# Fitting a nanobody to the polar face of a helical bundle

Charged and polar side chains are comfortable in water, so a binder that covers them must replace the interactions it takes away. That was the problem posed by this site on a four helix bundle protein from Bacteroidota, where acids, lysines and asparagines lie among a few hydrophobic side chains. All structures and binding outcomes described here were predicted by computation, and none was measured.

Target sequence, possibly one domain of the protein: MYTYNFEKLEIWQLSKNLTVMIYNTTKDFPDSEKFGITNQLRRAAVSIPTNIAEGVNKTSEKERSRYLQIAYGSSMEVISLLLISNELNYIYSEDLEKCRIIINEISNKINAYNRKLNTHSKS

Starting nanobody: QVQLVESGGGLVRTGGSLRLSCAASGSTFSIDKFKWYRQAPGLQREWIATIYSSGKVRYASSVEGRFTGSRENEETVYLYLNNLEPEDTAVYYCEVFIYALVKPYWGQGTQVTVSS

Co-folded model of the target and the binder:
Amino acid sequence: MYTYNFEKLEIWQLSKNLTVMIYNTTKDFPDSEKFGITNQLRRAAVSIPTNIAEGVNKTSEKERSRYLQIAYGSSMEVISLLLISNELNYIYSEDLEKCRIIINEISNKINAYNRKLNTHSKS
Amino acid sequence: QVQLVESGGGLVRTGGSLRLSCAASGSTFSIDKFKWYRQAPGLQREWIATIYSSGKVRYASSVEGRFTGSRENEETVYLYLNNLEPEDTAVYYCEVFIYALVKPYWGQGTQVTVSS
């Protein structure tokens, strides 16, 4: 059996799903954006699950929280770039709202996790 | 299991028109959007149009004004190809993305050949 611990985490699963959705959505972007907003969106999206997976391997709660904060920042970068993409008419609100729902869930779960870690550290 | 069947391809003269259809079956989840792609020999697949559940359509600049997408119902879309040119010769593919499954599904394609 070849299941890593991060594969069992809901926040990792959600961020993986978001990444797949971003790759599908950006297939429609103009070729002129190949190294522009398309590249930026895909890099930011991939950064979310990779930082979650790396953070879960840390033994220090402080280091785990640091990687989760990086993942949170990347999730904010994704929504920011999607909003810009919508203004540029590269996507419609239907695509944006599907991604927004998942991004909101990811960011809320990261925040809850960070609150838990901070409470544990104080006690 | 989701299945997609494209149809309506064929041989047509330059300046002619065709109507392609894509029919989806076997999905227990709603289909949020259909996409049309085409692939000419030796080239990568090219995005043509996205047809949303609302009926709104977004087009690639290469076909805007000549091609028209429409959605008949939850499972069926059309692509009307007008003023066809030999450069439009390709296999035309339909894709659906099921958000509930986070998974794309592809049809097998329908050949469009435009003769001069």
């Amino acid at each position: 059996m070849y299941t890593y611990n991060f594969e069992k985490l809901e926040i990792w699963q959600l961020s993986k799903n978001l990444t797949v959705m971003i790759y599908n959505t950006t297939k429609d972007f103009p070729d002129s954006e190949k190294f522009g907003i398309t590249n930026q969106l895909r890099r930011a999206a991939v950064s979310i699950p990779t930082n979650i997976a790396e953070g879960v391997n840390k033994t220090s709660e402080k280091e785990r929280s640091r990687y989760l904060q990086i993942a949170y920042g990347s999730s904010m970068e994704v929504i920011s770039l999607l909003l810009i993409s919508n203004e540029l008419n590269y996507i419609y609100s239907e695509d944006l709202e599907k991604c927004r729902i998942i991004i909101n869930e990811i960011s809320n779960k990261i925040n809850a996790y960070n609150r838990k870690l901070n409470t544990h550290s104080k006690s | 299991q989701v299945q997609l069947v494209e149809s309506g391809g064929g041989l047509v003269r330059t300046g002619g028109s065709l109507r392609l259809s894509c029919a989806a079956s076997g999905s227990t989840f709603s289909i949020d959007k259909f996409k049309w792609y085409r692939q000419a020999p030796g080239l990568q697949r090219e995005w043509i149009a996205t047809i949303y559940s609302s009926g709104k359509v977004r087009y690639a600049s290469s076909v805007e004004g000549r091609f028209t997408g429409s959605r008949e119902n939850e499972e069926t879309v059309y692509l009307y190809l007008n003023n066809l040119e030999p450069e439009d010769t390709a296999v035309y593919y339909c894709e659906v993305f099921i958000y509930a499954l986070v998974k794309p599904y592809w049809g097998q394609g329908t050949q469009v050949t435009v003769s001069s």

Numbering runs sequentially along each chain, without an antibody scheme. Each trial altered the parent sequence, meaning the best design up to that point.

## Trial 1: R58->L

Binder R58, in CDR2, formed a salt bridge with target D28, hydrogen-bonded to the Y90 backbone and rested against Y90 and Y92. Carrying R58->L, the modelled complex appeared less stable than that of the parent sequence, so arginine stayed.

Leucine touched only target Y92, and binder Y37 replaced T50 as a hydrogen-bond partner of D28. Removing a positive charge beside that acid was the likely cost.

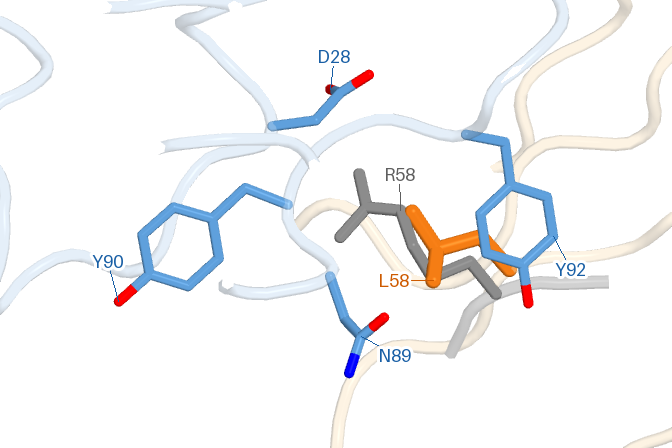
R58->L beside target D28, N89, Y90 and Y92, with the old side chain gray, the new one orange and target residues blue. Here and below, any dashes link polar atoms that lie close in one sampled model; some don't hold up in repeat predictions, and the text doesn't count them.

## Trial 2: Y99->L

In CDR3, binder Y99 lay against target M21 and K98 and hydrogen-bonded to D95. It seemed that Y99->L left predicted affinity lower, and it was dropped.

Leucine still reached target M21 and K98 but lost the hydrogen bond, and binder D32 sat close to the similarly charged target D95. A smaller aliphatic group probably filled this space less well than a ring.

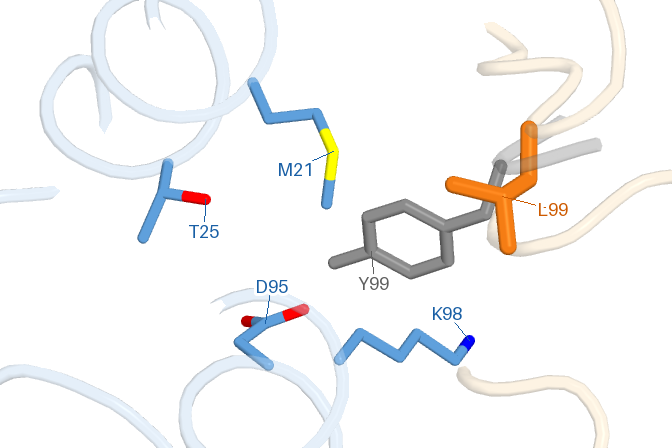
Y99->L with target M21, T25, D95 and K98.

## Trial 3: Y52->R

Binder Y52, in CDR2, covered target Y92, E94 and D95 and hydrogen-bonded to D95. Y52->R appeared highly detrimental to predicted binding and was rejected.

The variant could not be placed reliably on the target. Although arginine complements acids in charge, it may have been a poor replacement for the shape of a rigid ring.

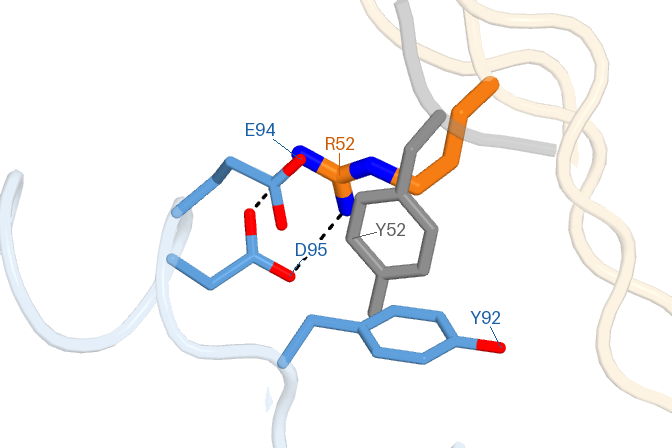
Y52->R with target Y92, E94 and D95.

## Trial 4: Y99->W

This substitution enlarged the binder ring that met target M21, D95 and K98. Should the binder carry Y99->W, the prediction ran, its affinity would hold roughly steady. The parent sequence kept tyrosine.

Tryptophan gave up the hydrogen bond to target D95 but extended past M21 and K98 to C99 and I102. The broader nonpolar contact plausibly made up for the missing bond.

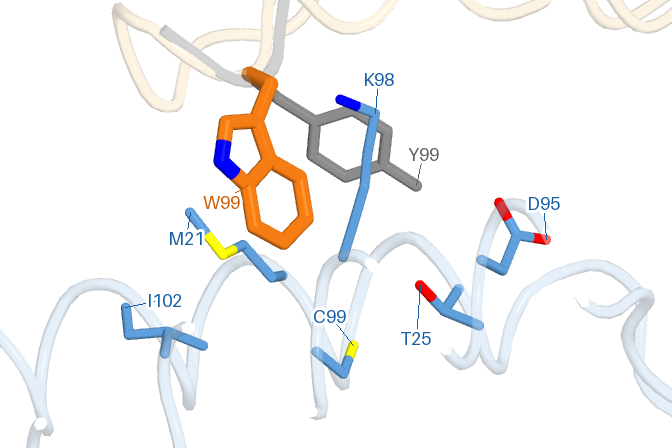
Y99->W with target M21, T25, D95, K98, C99 and I102.

## Trial 5: K33->H

Binder K33, in CDR1, formed a salt bridge with target D95. The K33->H variant's computed binding was far weaker than that of the parent sequence, so lysine remained.

No dependable binding arrangement emerged. Histidine is shorter and mostly uncharged at neutral pH, so it probably could not stand in for lysine opposite the acid.

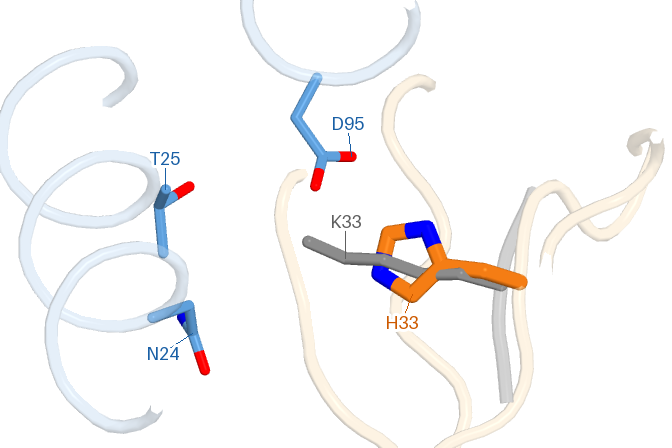
K33->H with target N24, T25 and D95.

## Trial 6: R58->N

A small amide replaced the binder arginine that spanned target D28, Y90 and Y92. What R58->N produced was weaker predicted binding, and it was set aside.

Asparagine met only target Y92. Elsewhere, binder K33 gained a hydrogen bond to target N24, while binder S54 lost its bond to E94. Polarity alone apparently could not replace a long, positive side chain.

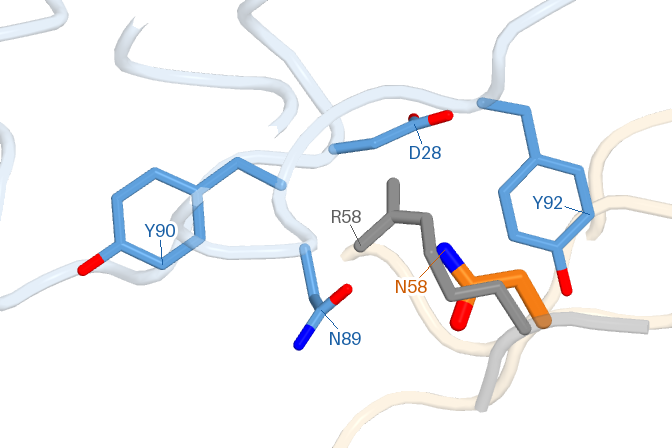
R58->N with target D28, N89, Y90 and Y92.

## Trial 7: F34->W/K56->R/L101->I

Binder K56, in CDR2, leaned on target Y92 and paired with E94, whereas binder F34 in CDR1 and L101 in CDR3 made no lasting target contact. Carrying F34->W/K56->R/L101->I, the modelled complex appeared more stable, and this variant became the parent sequence.

R56 kept lysine's partners, and W34 and I101 stayed out of the interface. Binder K33 and W47 gained hydrogen bonds to target N24 and D28 respectively, and binder S54 settled against E94. Meanwhile, binder E95 lost its salt bridge to target K27, and binder F97 drew away from V20. A subtle repositioning may have helped, but no single substitution could be credited.

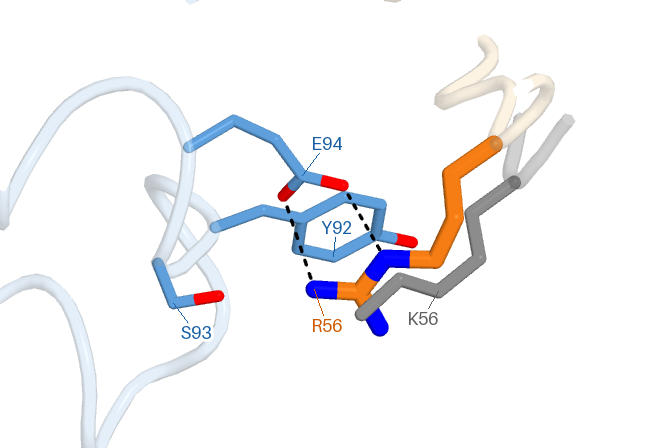
K56->R with target Y92, S93 and E94.

## Trial 8: Y99->E

Binder Y99 now rested on target M21, D95 and K98, still hydrogen-bonded to D95. It seemed that Y99->E left computed affinity far lower, and it was discarded.

Glutamate made a salt bridge with target K98 but abandoned M21 and D95. The ion pair probably could not repay the loss of the ring, especially with a negative charge brought near D95.

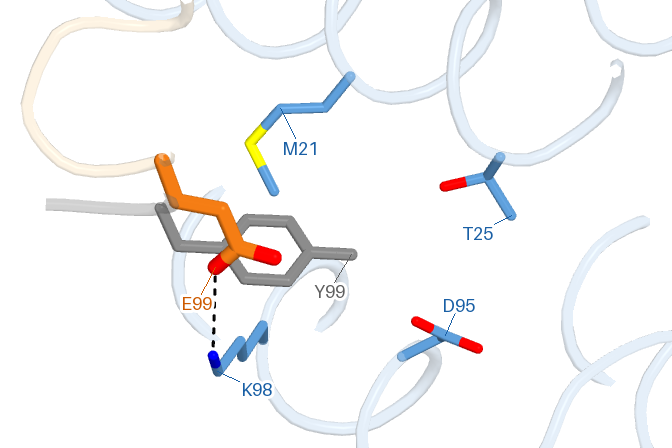
Y99->E with target M21, T25, D95 and K98.

## Trial 9: R58->K

Binder R58 paired with target D28, lay against D28, Y90 and Y92, and hydrogen-bonded to the backbones of D28, N89 and Y90. R58->K appeared beneficial to predicted binding and was carried forward.

Lysine touched target D28 and Y92 and kept the Y90 backbone bond, but showed no salt bridge. Binder Y52 also lost contact with target Y92. These sparser contacts did not explain the gain, though lysine, unlike leucine or asparagine, preserved a positive charge near D28.

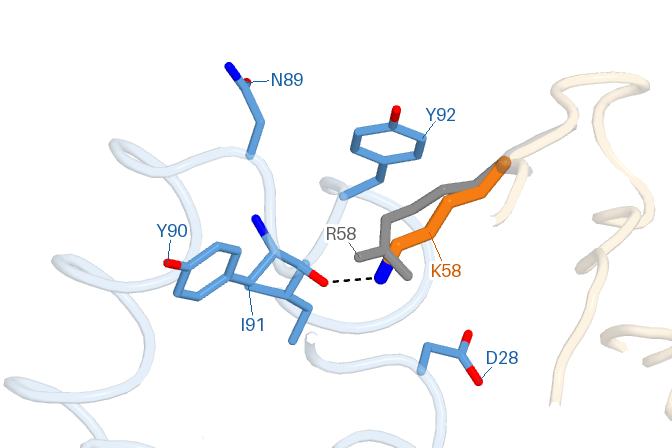
R58->K with target D28, N89, Y90, I91 and Y92.

## Trial 10: Y52->V/S54->Q/F97->Y

Binder Y52 engaged target E94 and D95, its neighbor S54 hydrogen-bonded to E94, and binder F97 in CDR3 lay on M21 and N24. Should the binder carry Y52->V/S54->Q/F97->Y, its affinity was expected to fall steeply. None of these substitutions was kept.

The complex had no trustworthy geometry from which to read contacts. Disturbing CDR2 and CDR3 together may have removed too much support, but the loss could not be apportioned.

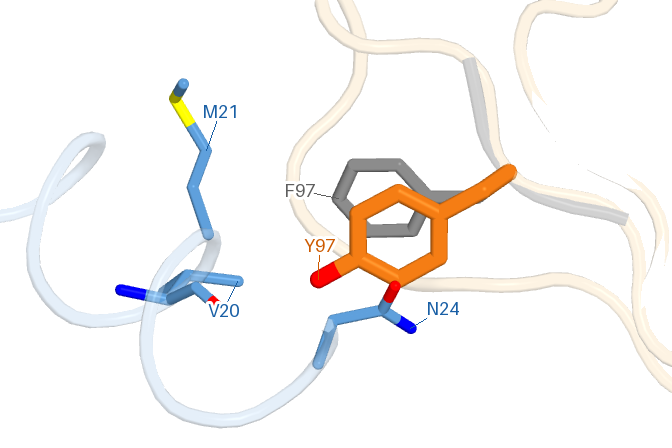
F97->Y with target V20, M21 and N24, the variant superimposed on the earlier design's pose.

## Trial 11: P104->G

Binder P104, late in CDR3, had no persistent contact with the target. For the P104->G variant, predicted binding was stronger than that of the parent sequence, which it replaced.

Glycine made no steady contact either, but binder K58 gained a salt bridge with target D28. Freeing the backbone from proline's ring may have let the nanobody seat itself better.

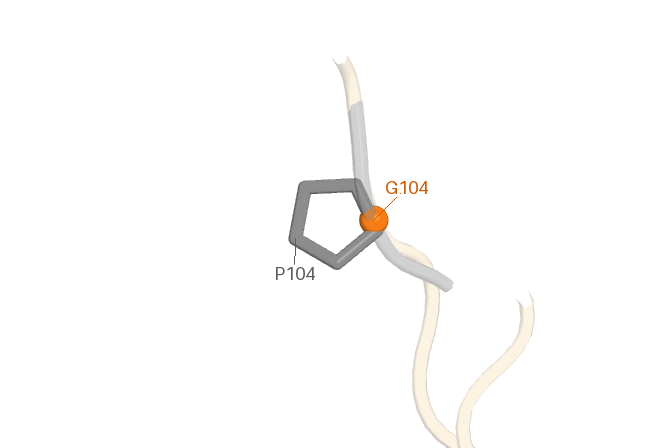
P104->G, with no target residue near enough to draw.

## Trial 12: F29->Y/W34->Y/K58->R

Binder F29 and W34, both in CDR1, lay outside the interface, while K58 engaged target D28, Y92 and the Y90 backbone. What F29->Y/W34->Y/K58->R produced was much weaker computed binding, and the parent sequence stood.

Neither tyrosine engaged the target. Arginine rebuilt its backbone bonds, but binder Y37 slipped off target K27, and binder S54 and R56 no longer pressed against E94. The arginine may have contributed, given trial 9, as may a change in CDR1 shape.

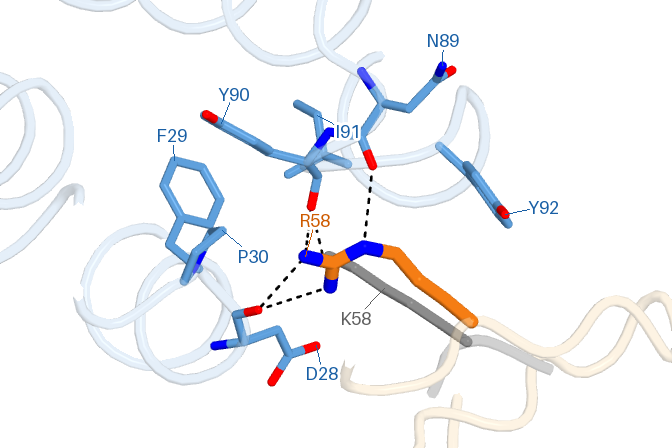
K58->R with target D28, F29, P30, N89, Y90, I91 and Y92.

## Trial 13: K33->I

Binder K33 now hydrogen-bonded to target N24 as well as pairing with D95. It seemed that K33->I left predicted affinity much lower, so it was rejected.

Isoleucine only grazed target D95, and target D28 lost its salt bridge with binder K35 and its hydrogen bond with W47. Together with the histidine result, this suggested that the position needed both reach and charge.

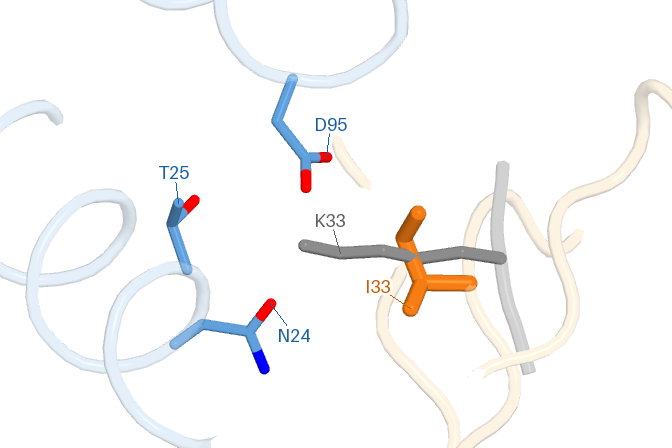
K33->I with target N24, T25 and D95.

## Trial 14: F97->Y

In this parent sequence, binder F97 nestled against target V20, M21 and N24. F97->Y appeared detrimental to modelled binding, and phenylalanine was retained.

Tyrosine kept only target N24. Its hydroxyl is costly to bury without a partner and may have pulled the ring off the hydrophobic V20 and M21.

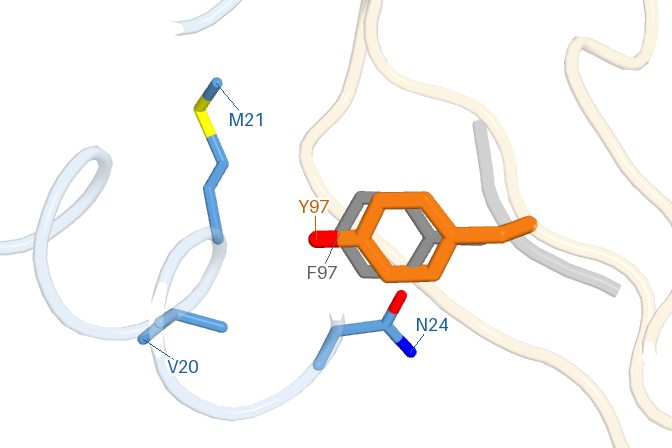
F97->Y with target V20, M21 and N24.

## Trial 15: K58->L

Binder K58 paired with target D28, bonded to the Y90 backbone and touched Y92. Should the binder carry K58->L, its affinity was predicted to fall, so lysine stayed.

Only the contact with target Y92 survived, and nothing else in the interface shifted. That pointed again to the value of a positive hydrogen-bond donor here.

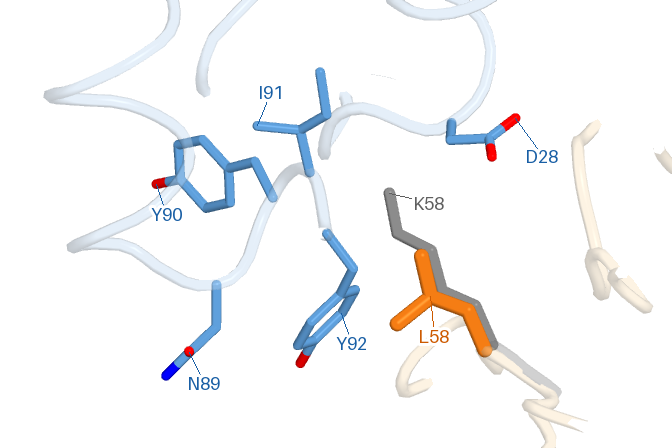
K58->L with target D28, N89, Y90, I91 and Y92.

## Trial 16: Y52->H

Binder Y52 lay across target E94 and D95, hydrogen-bonding to the latter. The Y52->H variant's predicted binding was far weaker than that of the parent sequence, and it was dropped.

Histidine still bonded to target D95, but rested on Y92 instead of the acids. Binder S54 and R56 loosened around target E94, and binder K58 lost its salt bridge with D28. The hydrogen bond alone was apparently insufficient without tyrosine's larger ring.

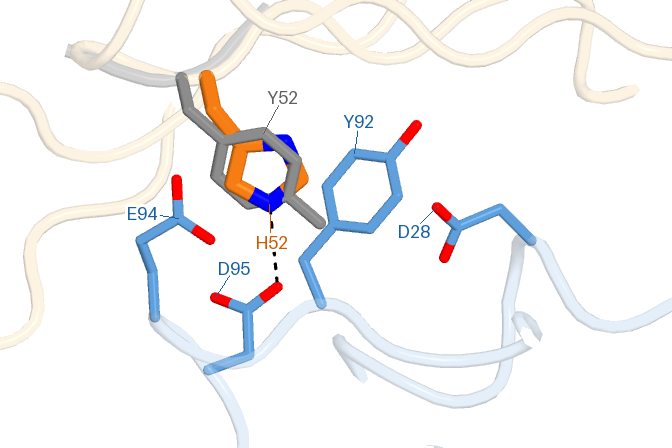
Y52->H with target D28, Y92, E94 and D95.

## Trial 17: D32->P/Y52->N/K58->Q

Binder D32, in CDR1, paired with target K98, while binder Y52 met E94 and D95, and binder K58 met D28, Y90 and Y92. What D32->P/Y52->N/K58->Q produced was far weaker predicted binding, leaving the parent sequence unchanged.

No credible docking was found. Losing charged partners along with the ring was a likely cause, though their separate shares remained unknown.

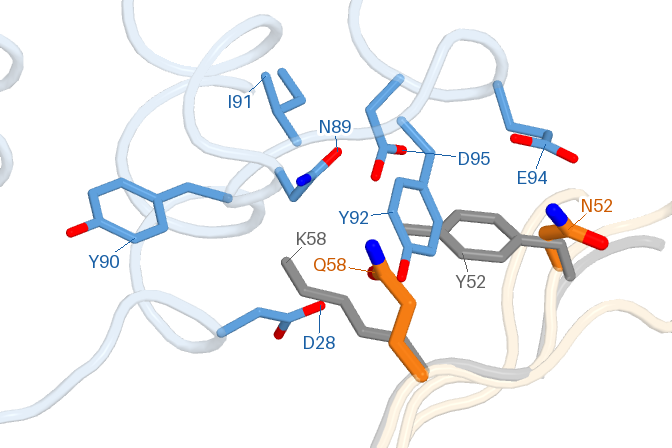
K58->Q and Y52->N with target D28, N89, Y90, I91, Y92, E94 and D95, the variant superimposed on the earlier design's pose.

## What this target wants from a binder

The best design came from trial 11 and carried F34->W/K56->R/R58->K/L101->I/P104->G. It was predicted to bind far better than the starting nanobody, with a confidently modelled interface.

Final sequence: QVQLVESGGGLVRTGGSLRLSCAASGSTFSIDKWKWYRQAPGLQREWIATIYSSGRVKYASSVEGRFTGSRENEETVYLYLNNLEPEDTAVYYCEVFIYAIVKGYWGQGTQVTVSS

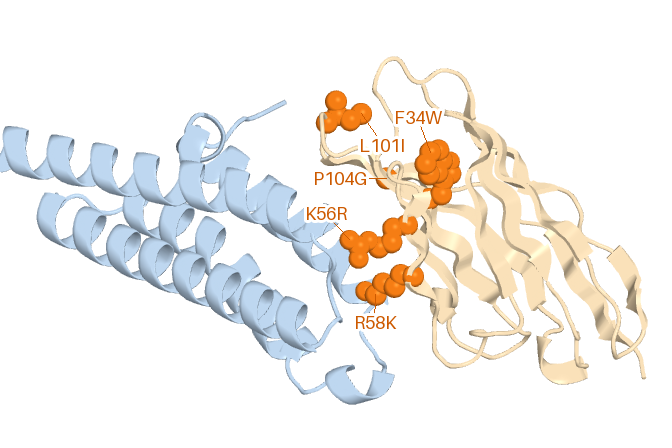
The final complex, with the target pale blue, the binder pale orange and side chains that differ from the start as orange spheres.

The predictions favored long, positive binder side chains opposite the target's acids: K33 at D95, K58 at D28 and R56 at E94. Lysine outperformed arginine at position 58, while R56 was only introduced alongside other substitutions. Binder K35 and D32 added salt bridges to target D28 and K98, although neither was tested alone.

They also favored aromatic rings on the binder: tyrosine at 52 over target E94 and D95, phenylalanine at 97 on V20 and M21, and tyrosine or tryptophan at 99 against M21 and K98. Away from the interface, glycine was preferred to proline at 104.

The models argued against removing the charge at binder positions 33 or 58, replacing Y52, adding a hydroxyl at 97, or putting a smaller aliphatic or acidic residue at 99. An extra salt bridge or hydrogen bond did not by itself assure better predicted binding.